# A nanobody against the small subunit of exodeoxyribonuclease 7

The starting design was a 114-residue nanobody (VHH) directed at the small subunit of bacterial exodeoxyribonuclease 7. The structures and binding effects described here all came from computer prediction, with no laboratory measurement behind them.

Target sequence: MTKPAKPNDLTFETSLGKLESIVKKLESGELTLEDSVKAFEEGVELAQFCSKKLEEAEKKVEILISKNGTLTKETFTA

Starting nanobody: QVQLQESGGGLVQAGGSLRLSCAASGSISSIDAMGWYRQAPGKQREFVAISIGSVPLYAGSVKGRFTISRDNAKNTVYLQMNSLEPEDTAVYYCNVELGGTEYWGQGTQVTVSA

Predicted complex (target, then binder):
Amino acid sequence: MTKPAKPNDLTFETSLGKLESIVKKLESGELTLEDSVKAFEEGVELAQFCSKKLEEAEKKVEILISKNGTLTKETFTA
Amino acid sequence: QVQLQESGGGLVQAGGSLRLSCAASGSISSIDAMGWYRQAPGKQREFVAISIGSVPLYAGSVKGRFTISRDNAKNTVYLQMNSLEPEDTAVYYCNVELGGTEYWGQGTQVTVSA
């Protein structure tokens, strides 16, 4: 599995956008087998990064709820 | 908003090379993907190449002949087209994806004569 260097400014929004782009290309059927594997591998890395960022956001929401006592917040879209 | 400036199209003989450029300008913080599509007369627009982040991906028909690259300092994507064939004749469109939105260039004509 080949891992390209990630940009310094990789964020949740940009990672999600890139993941969406990868999914579109994989669904299109326009890629070679080699590039489909490469796209899938990058997609897994992006999905893992997005999952990590959602966990971090959930933790911050849990802290906010704790500071405000019993106040409960619905999950929000990042 | 994002504006796209394409260049580099033209007429070339089969076996020749061209390099397309597309510069993105405007309110740009981070570009998810930059790529190229093409449309020949009477055909649907088809995928050519895309750089998603730093990962280049190609349509099978151009892999090995075309190379996509980016200059992040200039927000510019390039398509080096080698070993051109008459079947590559089309209007080539730049595509930029940013924040879930796609932006399209006006297109540049590439004509490959036998």

Residues are numbered sequentially along each chain, without an antibody numbering scheme.

The nanobody lay across two helical stretches of the target and the loop between them. In CDR2, Ile52 packed against target Lys18, Ser21 and Ile22, while Val55 to Tyr58 ran along the second helix. Asp32 in CDR1 rested on target Gly17, and CDR3's Glu97 and Glu102 formed salt bridges with target Lys24. From the framework, Tyr37, Phe47 and Ile50 surrounded target Lys25, and Lys63 paired with target Glu34 and Asp35.

Each design was made from, and compared with, the best one so far, called the reference.

## CDR2 and the two helices

Predicted affinity for the Gly53Tyr variant went down. Gly53 had only grazed target Lys18, and with tyrosine there the complex could not be modelled reliably. The loop, as it then stood, may have needed glycine's flexibility or lacked room for a ring.

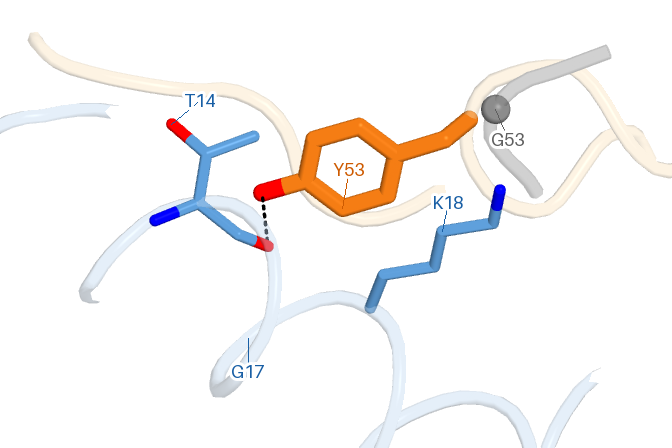
Gly53Tyr near target Thr14, Gly17 and Lys18, with the old side chain gray, the new one orange and target residues blue. Only one of the repeated predictions is pictured each time, with dashes for its possible hydrogen bonds; the text follows the consensus of the predictions, so the two can differ.

In the modelling, Ile52Tyr appeared to compromise binding severely. Isoleucine had fitted against target Lys18, Ser21 and Ile22, whereas tyrosine gave no dependable binding position. A long, flat ring was probably a poor match for that surface.

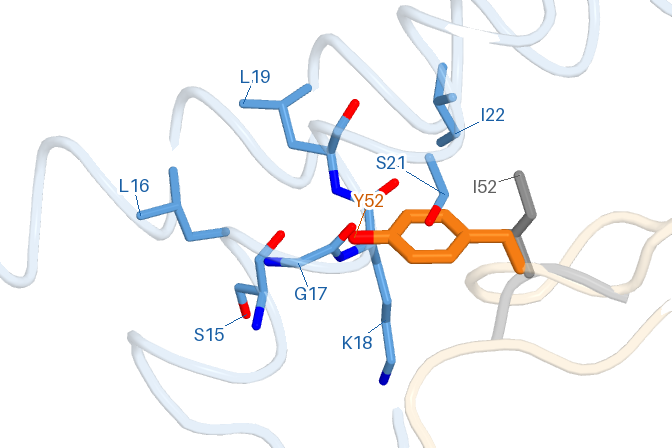
Ile52Tyr laid onto the earlier design's pose, beside target Lys18, Ser21 and Ile22.

The sequence containing Ser54Lys was predicted to bind more tightly, and it became the reference. Neither serine nor lysine kept a steady hold on the target, so direct contacts did not explain the gain. General attraction toward the acidic second helix was one possibility.

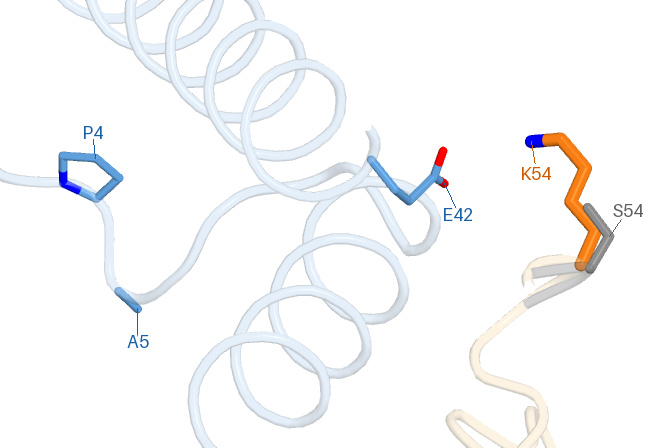
Ser54Lys with target Pro4, Ala5 and Glu42.

With Leu57Ser and Tyr58Phe together, predicted affinity fell sharply. Leu57 had packed on target Leu31, Asp35 and Ala39, and the Tyr58 backbone had hydrogen-bonded to target Asp35. The variant could not be placed with confidence. Since phenylalanine keeps the same backbone, losing leucine's hydrophobic bulk seemed the likelier cause, though neither mutation was tested alone.

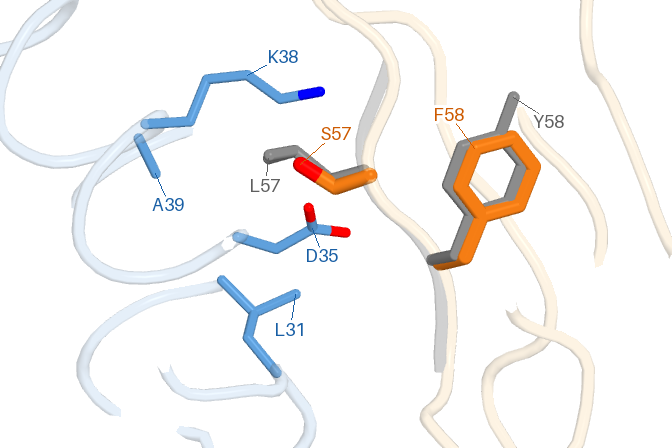
Leu57Ser and Tyr58Phe laid onto the earlier design's pose, near target Leu31, Asp35, Lys38 and Ala39.

Asp32Ser with Ile52Phe appeared to weaken modelled binding greatly. The original residues had both rested on the first helix, Asp32 at target Gly17 and Ile52 just beside it, and the new pair left the docking uncertain. An aromatic ring at binder position 52 was again suspect, but the serine could have contributed.

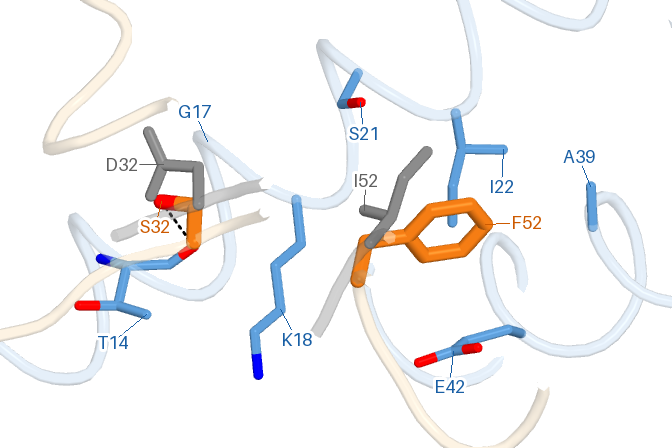
Asp32Ser and Ile52Phe near target Gly17, Lys18, Ser21 and Ile22.

The design containing Lys54Arg was predicted to bind far more loosely. Lys54 had no persistent target contact to lose, yet arginine left no reliable complex. The contacts offered no explanation, and positive charge alone evidently could not account for lysine's advantage.

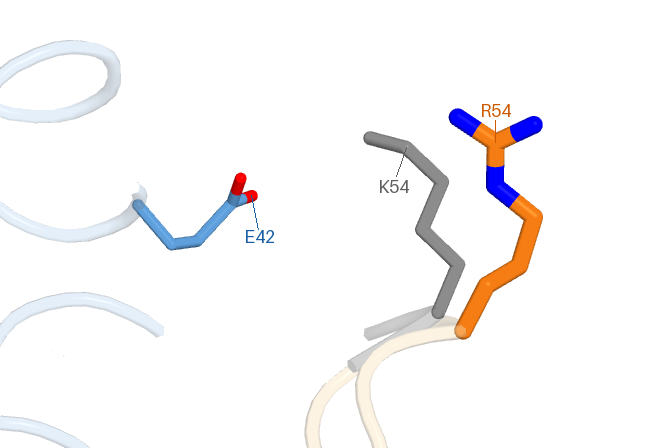
Lys54Arg laid onto the earlier design's pose, near target Glu42.

Predicted affinity for the Pro56Ser variant went up, making it the new reference. Serine kept the backbone hydrogen bond that proline had made to target Lys38. The difference showed at the binder's Lys54, which now packed on target Glu42, hydrogen-bonded to it through the backbone and formed a salt bridge with target Glu45. Removing proline's rigid ring may have let CDR2 settle against this acidic patch.

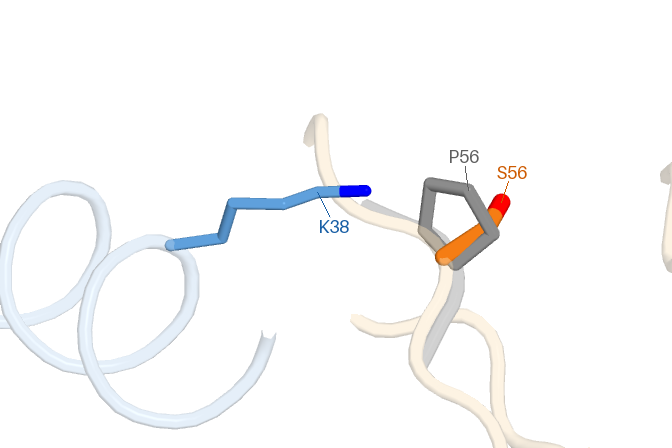
Pro56Ser beside target Lys38.

## CDR1 and the neighbouring loops

According to the prediction, Asp32Leu compromised binding badly. Leucine retained aspartate's packing on target Gly17 and also reached Thr14, so the loss was not evident from the contacts. A wholly nonpolar side chain may have been ill suited to this polar surface near target Lys18.

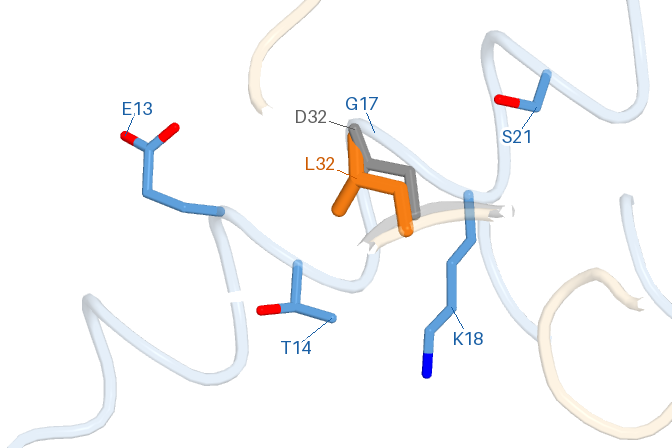
Asp32Leu with target Thr14, Gly17 and Lys18.

The sequence containing Ser56Pro and Leu98Ala was expected to bind much more loosely. Ser56 had made the backbone bond to target Lys38, while Leu98 in CDR3 had no steady target contact. The variant found no convincing position on the target. Proline reversed the earlier gain, and alanine may have removed support within the nanobody, but their shares could not be separated.

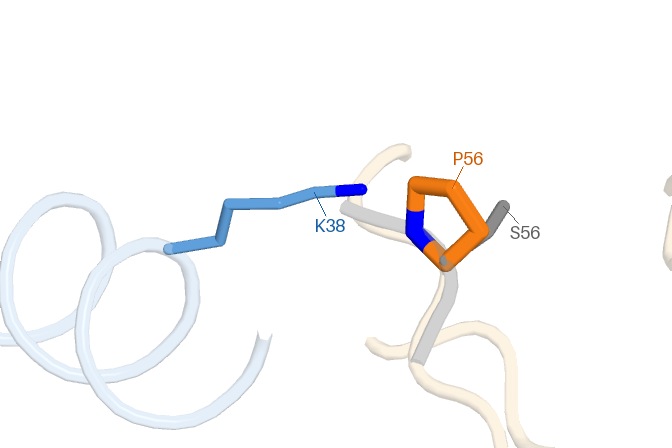
Ser56Pro laid onto the earlier design's pose, beside target Lys38.

Predicted affinity for the Ala33Tyr variant dropped steeply. This CDR1 alanine had just brushed target Ser21, and tyrosine produced no trustworthy arrangement of the two proteins. There was probably too little space for a ring so close to the first helix.

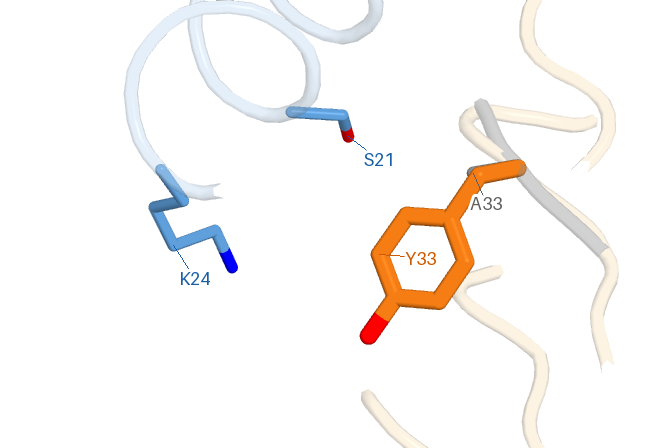
Ala33Tyr laid onto the earlier design's pose, near target Ser21 and Lys24.

In the computed comparison, Asp32Tyr appeared to be neutral, and it was not kept. Tyrosine extended the packing from target Gly17 to Thr14 and Lys18, and the binder's Ser30 gained packing and a hydrogen bond at target Thr14. However, Ser56 lost its backbone bond to target Lys38, so gains and losses may have cancelled. Tyrosine's tolerance also suggested that size alone had not been leucine's problem.

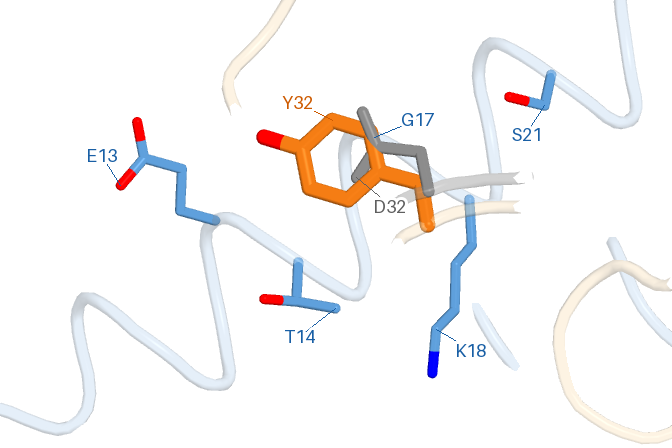
Asp32Tyr with target Thr14, Gly17 and Lys18.

## The surface around target Lys18 and Glu42

The design containing Ser30Asp and Gly53Tyr was predicted to bind more tightly, and both mutations entered the reference. Ser30 had only skimmed target Thr14, whereas Asp30 packed on it and formed a salt bridge with target Lys18. The binder's Asp32 also gained packing and a salt bridge with that lysine. Where Gly53 had made only glancing contact, Tyr53 spanned target Leu10, Lys18, Glu42 and Leu46, a surface of leucines and long side chains well suited to a ring.

Gly53Tyr alone had lowered predicted affinity in the starting design. Here it had Asp30, Lys54 and Ser56 for company, any of which might have helped accommodate it. The gain could be credited only to the pair of mutations in this setting.

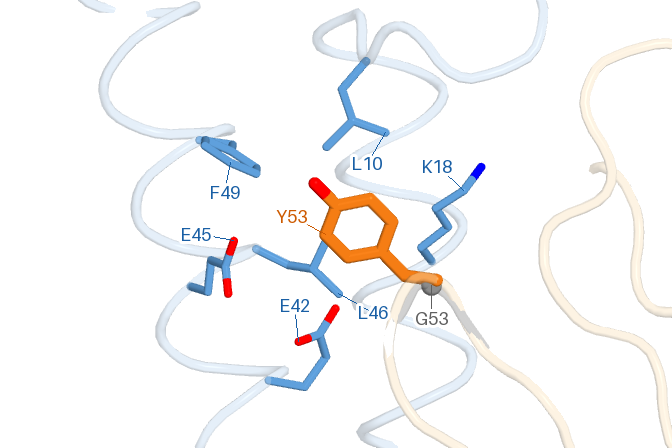
Gly53Tyr among target Leu10, Lys18, Glu42 and Leu46.

Predicted affinity for the variant with Ile52Tyr and Val55Ile went down a long way. Ile52 had packed on the first helix and Val55 on target Glu42, and enlarging both left no well-defined complex. Ile52Tyr had already done comparable harm alone, so this revealed little about Val55Ile.

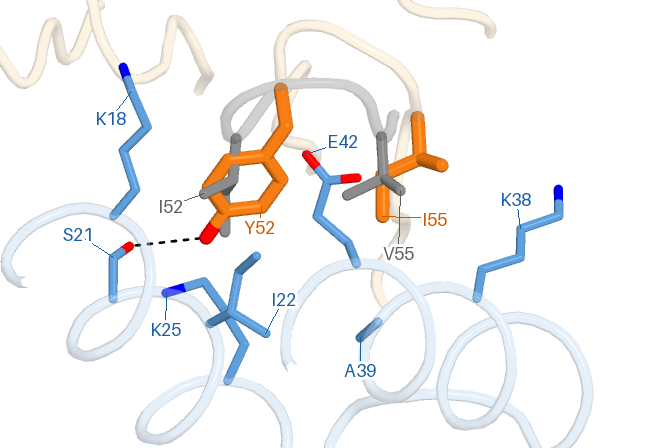
Ile52Tyr and Val55Ile near target Lys18, Ser21, Ile22 and Glu42.

Ile52Leu appeared to compromise predicted binding. Leucine kept the packing on target Ile22 but lost that on Lys18 and Ser21. The binder's Tyr53 and Val55 gained backbone hydrogen bonds to target Glu42, but Asp32 lost its salt bridge to target Lys18, Ser56 its bond to target Lys38, and Leu57 its packing on target Ala39. Since leucine and isoleucine are isomers, the position of the branch seemed to matter for seating the loop.

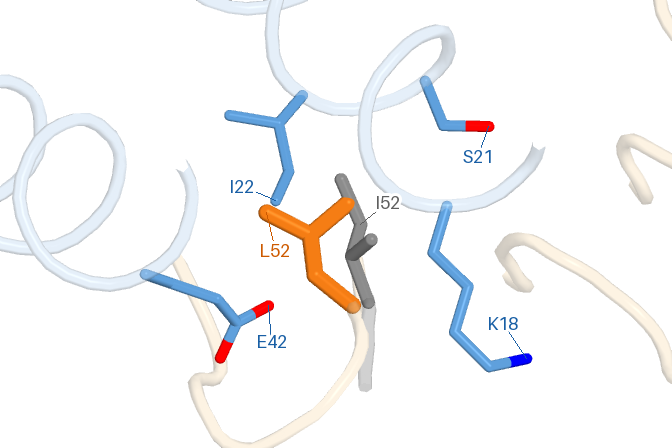
Ile52Leu with target Lys18, Ser21, Ile22 and Glu42.

The sequence containing Ile52Phe and Tyr53Gly was modelled as binding far more loosely. It replaced the isoleucine on the first helix and removed the ring that bridged both helices, leaving no credible placement. Either change could have been responsible.

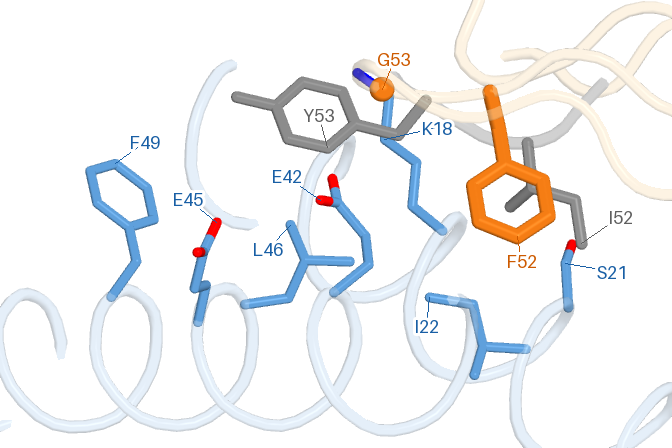
Ile52Phe and Tyr53Gly near target Lys18, Ile22, Glu42 and Leu46.

Predicted affinity for the Ser56Glu variant stayed about the same, so the reference kept serine. Glutamate preserved the backbone hydrogen bond to target Lys38 and added no salt bridge. This fitted a position that engaged the target through its main chain.

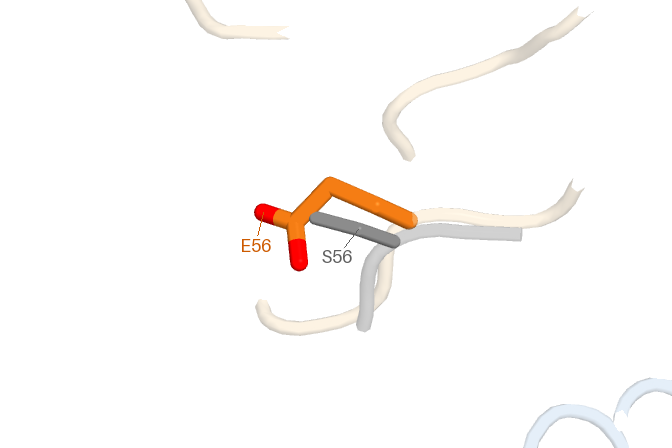
Ser56Glu, with no target residue close enough to be drawn.

In the modelling, Ile52Val with Tyr53Gly appeared to damage binding heavily. Valine branches like isoleucine but is a carbon shorter, and glycine offered nothing to replace tyrosine's packing on target Leu10, Lys18, Glu42 and Leu46. No reliable complex emerged, perhaps because too much packing was removed at once. Valine's own effect remained unknown.

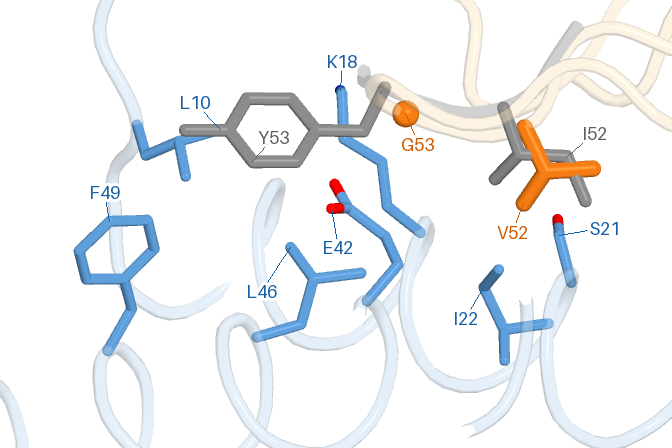
Ile52Val and Tyr53Gly laid onto the earlier design's pose, near target Leu10, Lys18, Ile22 and Leu46.

The design containing Tyr53Trp was predicted to bind with roughly unchanged tightness, and tyrosine stayed. Tryptophan kept all of tyrosine's packing partners and also reached target Glu45 and Phe49. The site apparently had room for a larger ring but did not reward the extra coverage.

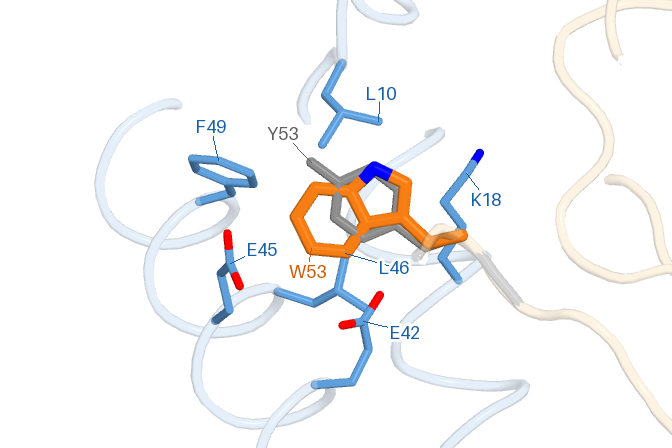
Tyr53Trp among target Leu10, Lys18, Glu42, Glu45, Leu46 and Phe49.

Predicted affinity for the Asp32Thr variant went down. Threonine still packed on target Gly17 and Lys18 but, being uncharged, could not form aspartate's salt bridge. The binder's Asp30 lost its own bridge to target Lys18 as well, suggesting that the two aspartates held that lysine together.

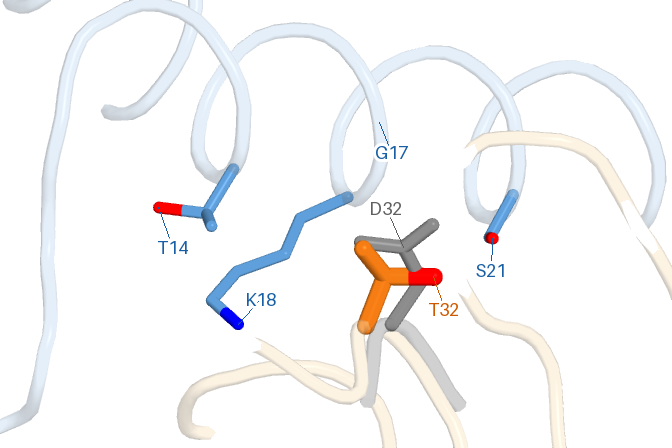
Asp32Thr with target Thr14, Gly17 and Lys18.

## The complete interface

The best design carried Ser30Asp, Gly53Tyr, Ser54Lys and Pro56Ser. It was predicted to bind far better than the starting nanobody, although confidence in its modelled interface was only moderate.

Final nanobody: QVQLQESGGGLVQAGGSLRLSCAASGSISDIDAMGWYRQAPGKQREFVAISIYKVSLYAGSVKGRFTISRDNAKNTVYLQMNSLEPEDTAVYYCNVELGGTEYWGQGTQVTVSA

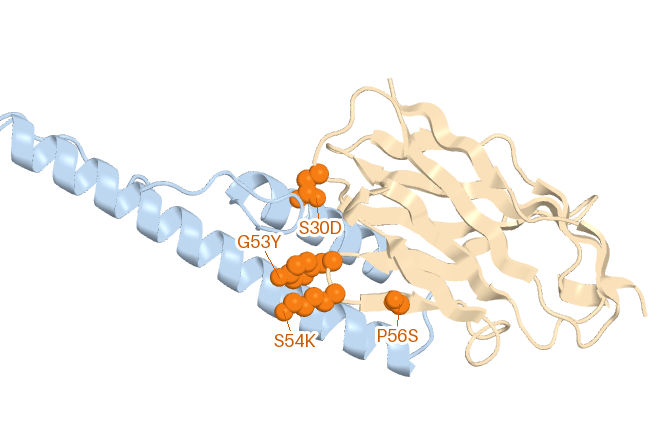
The whole final complex, with the target pale blue, the binder pale orange and side chains that differ from the start shown as orange spheres.

## What the target wanted from a binder

The predictions favored a closely fitted CDR2 across both helices. Binder position 52 did best with isoleucine against target Lys18, Ser21 and Ile22. At position 53, tyrosine and tryptophan served about equally against target Leu10 and Leu46, though a ring was favorable only alongside Asp30, Lys54 and Ser56. Position 56 accepted serine or glutamate, and hydrophobic Leu57 looked worth keeping against target Leu31 and Ala39.

Around that packing, the predictions favored matched charges: aspartates at binder positions 30 and 32 for target Lys18, and lysine at 54 for target Glu45. The framework contacts with target Lys25, Glu34 and Asp35 and the CDR3 glutamates at target Lys24 were present from start to finish, but were never tested by mutation.

The choices to avoid in the binder, on these predictions, were leucine or an aromatic ring at 52, tyrosine at 33, leucine or threonine at 32, arginine at 54 and proline at 56.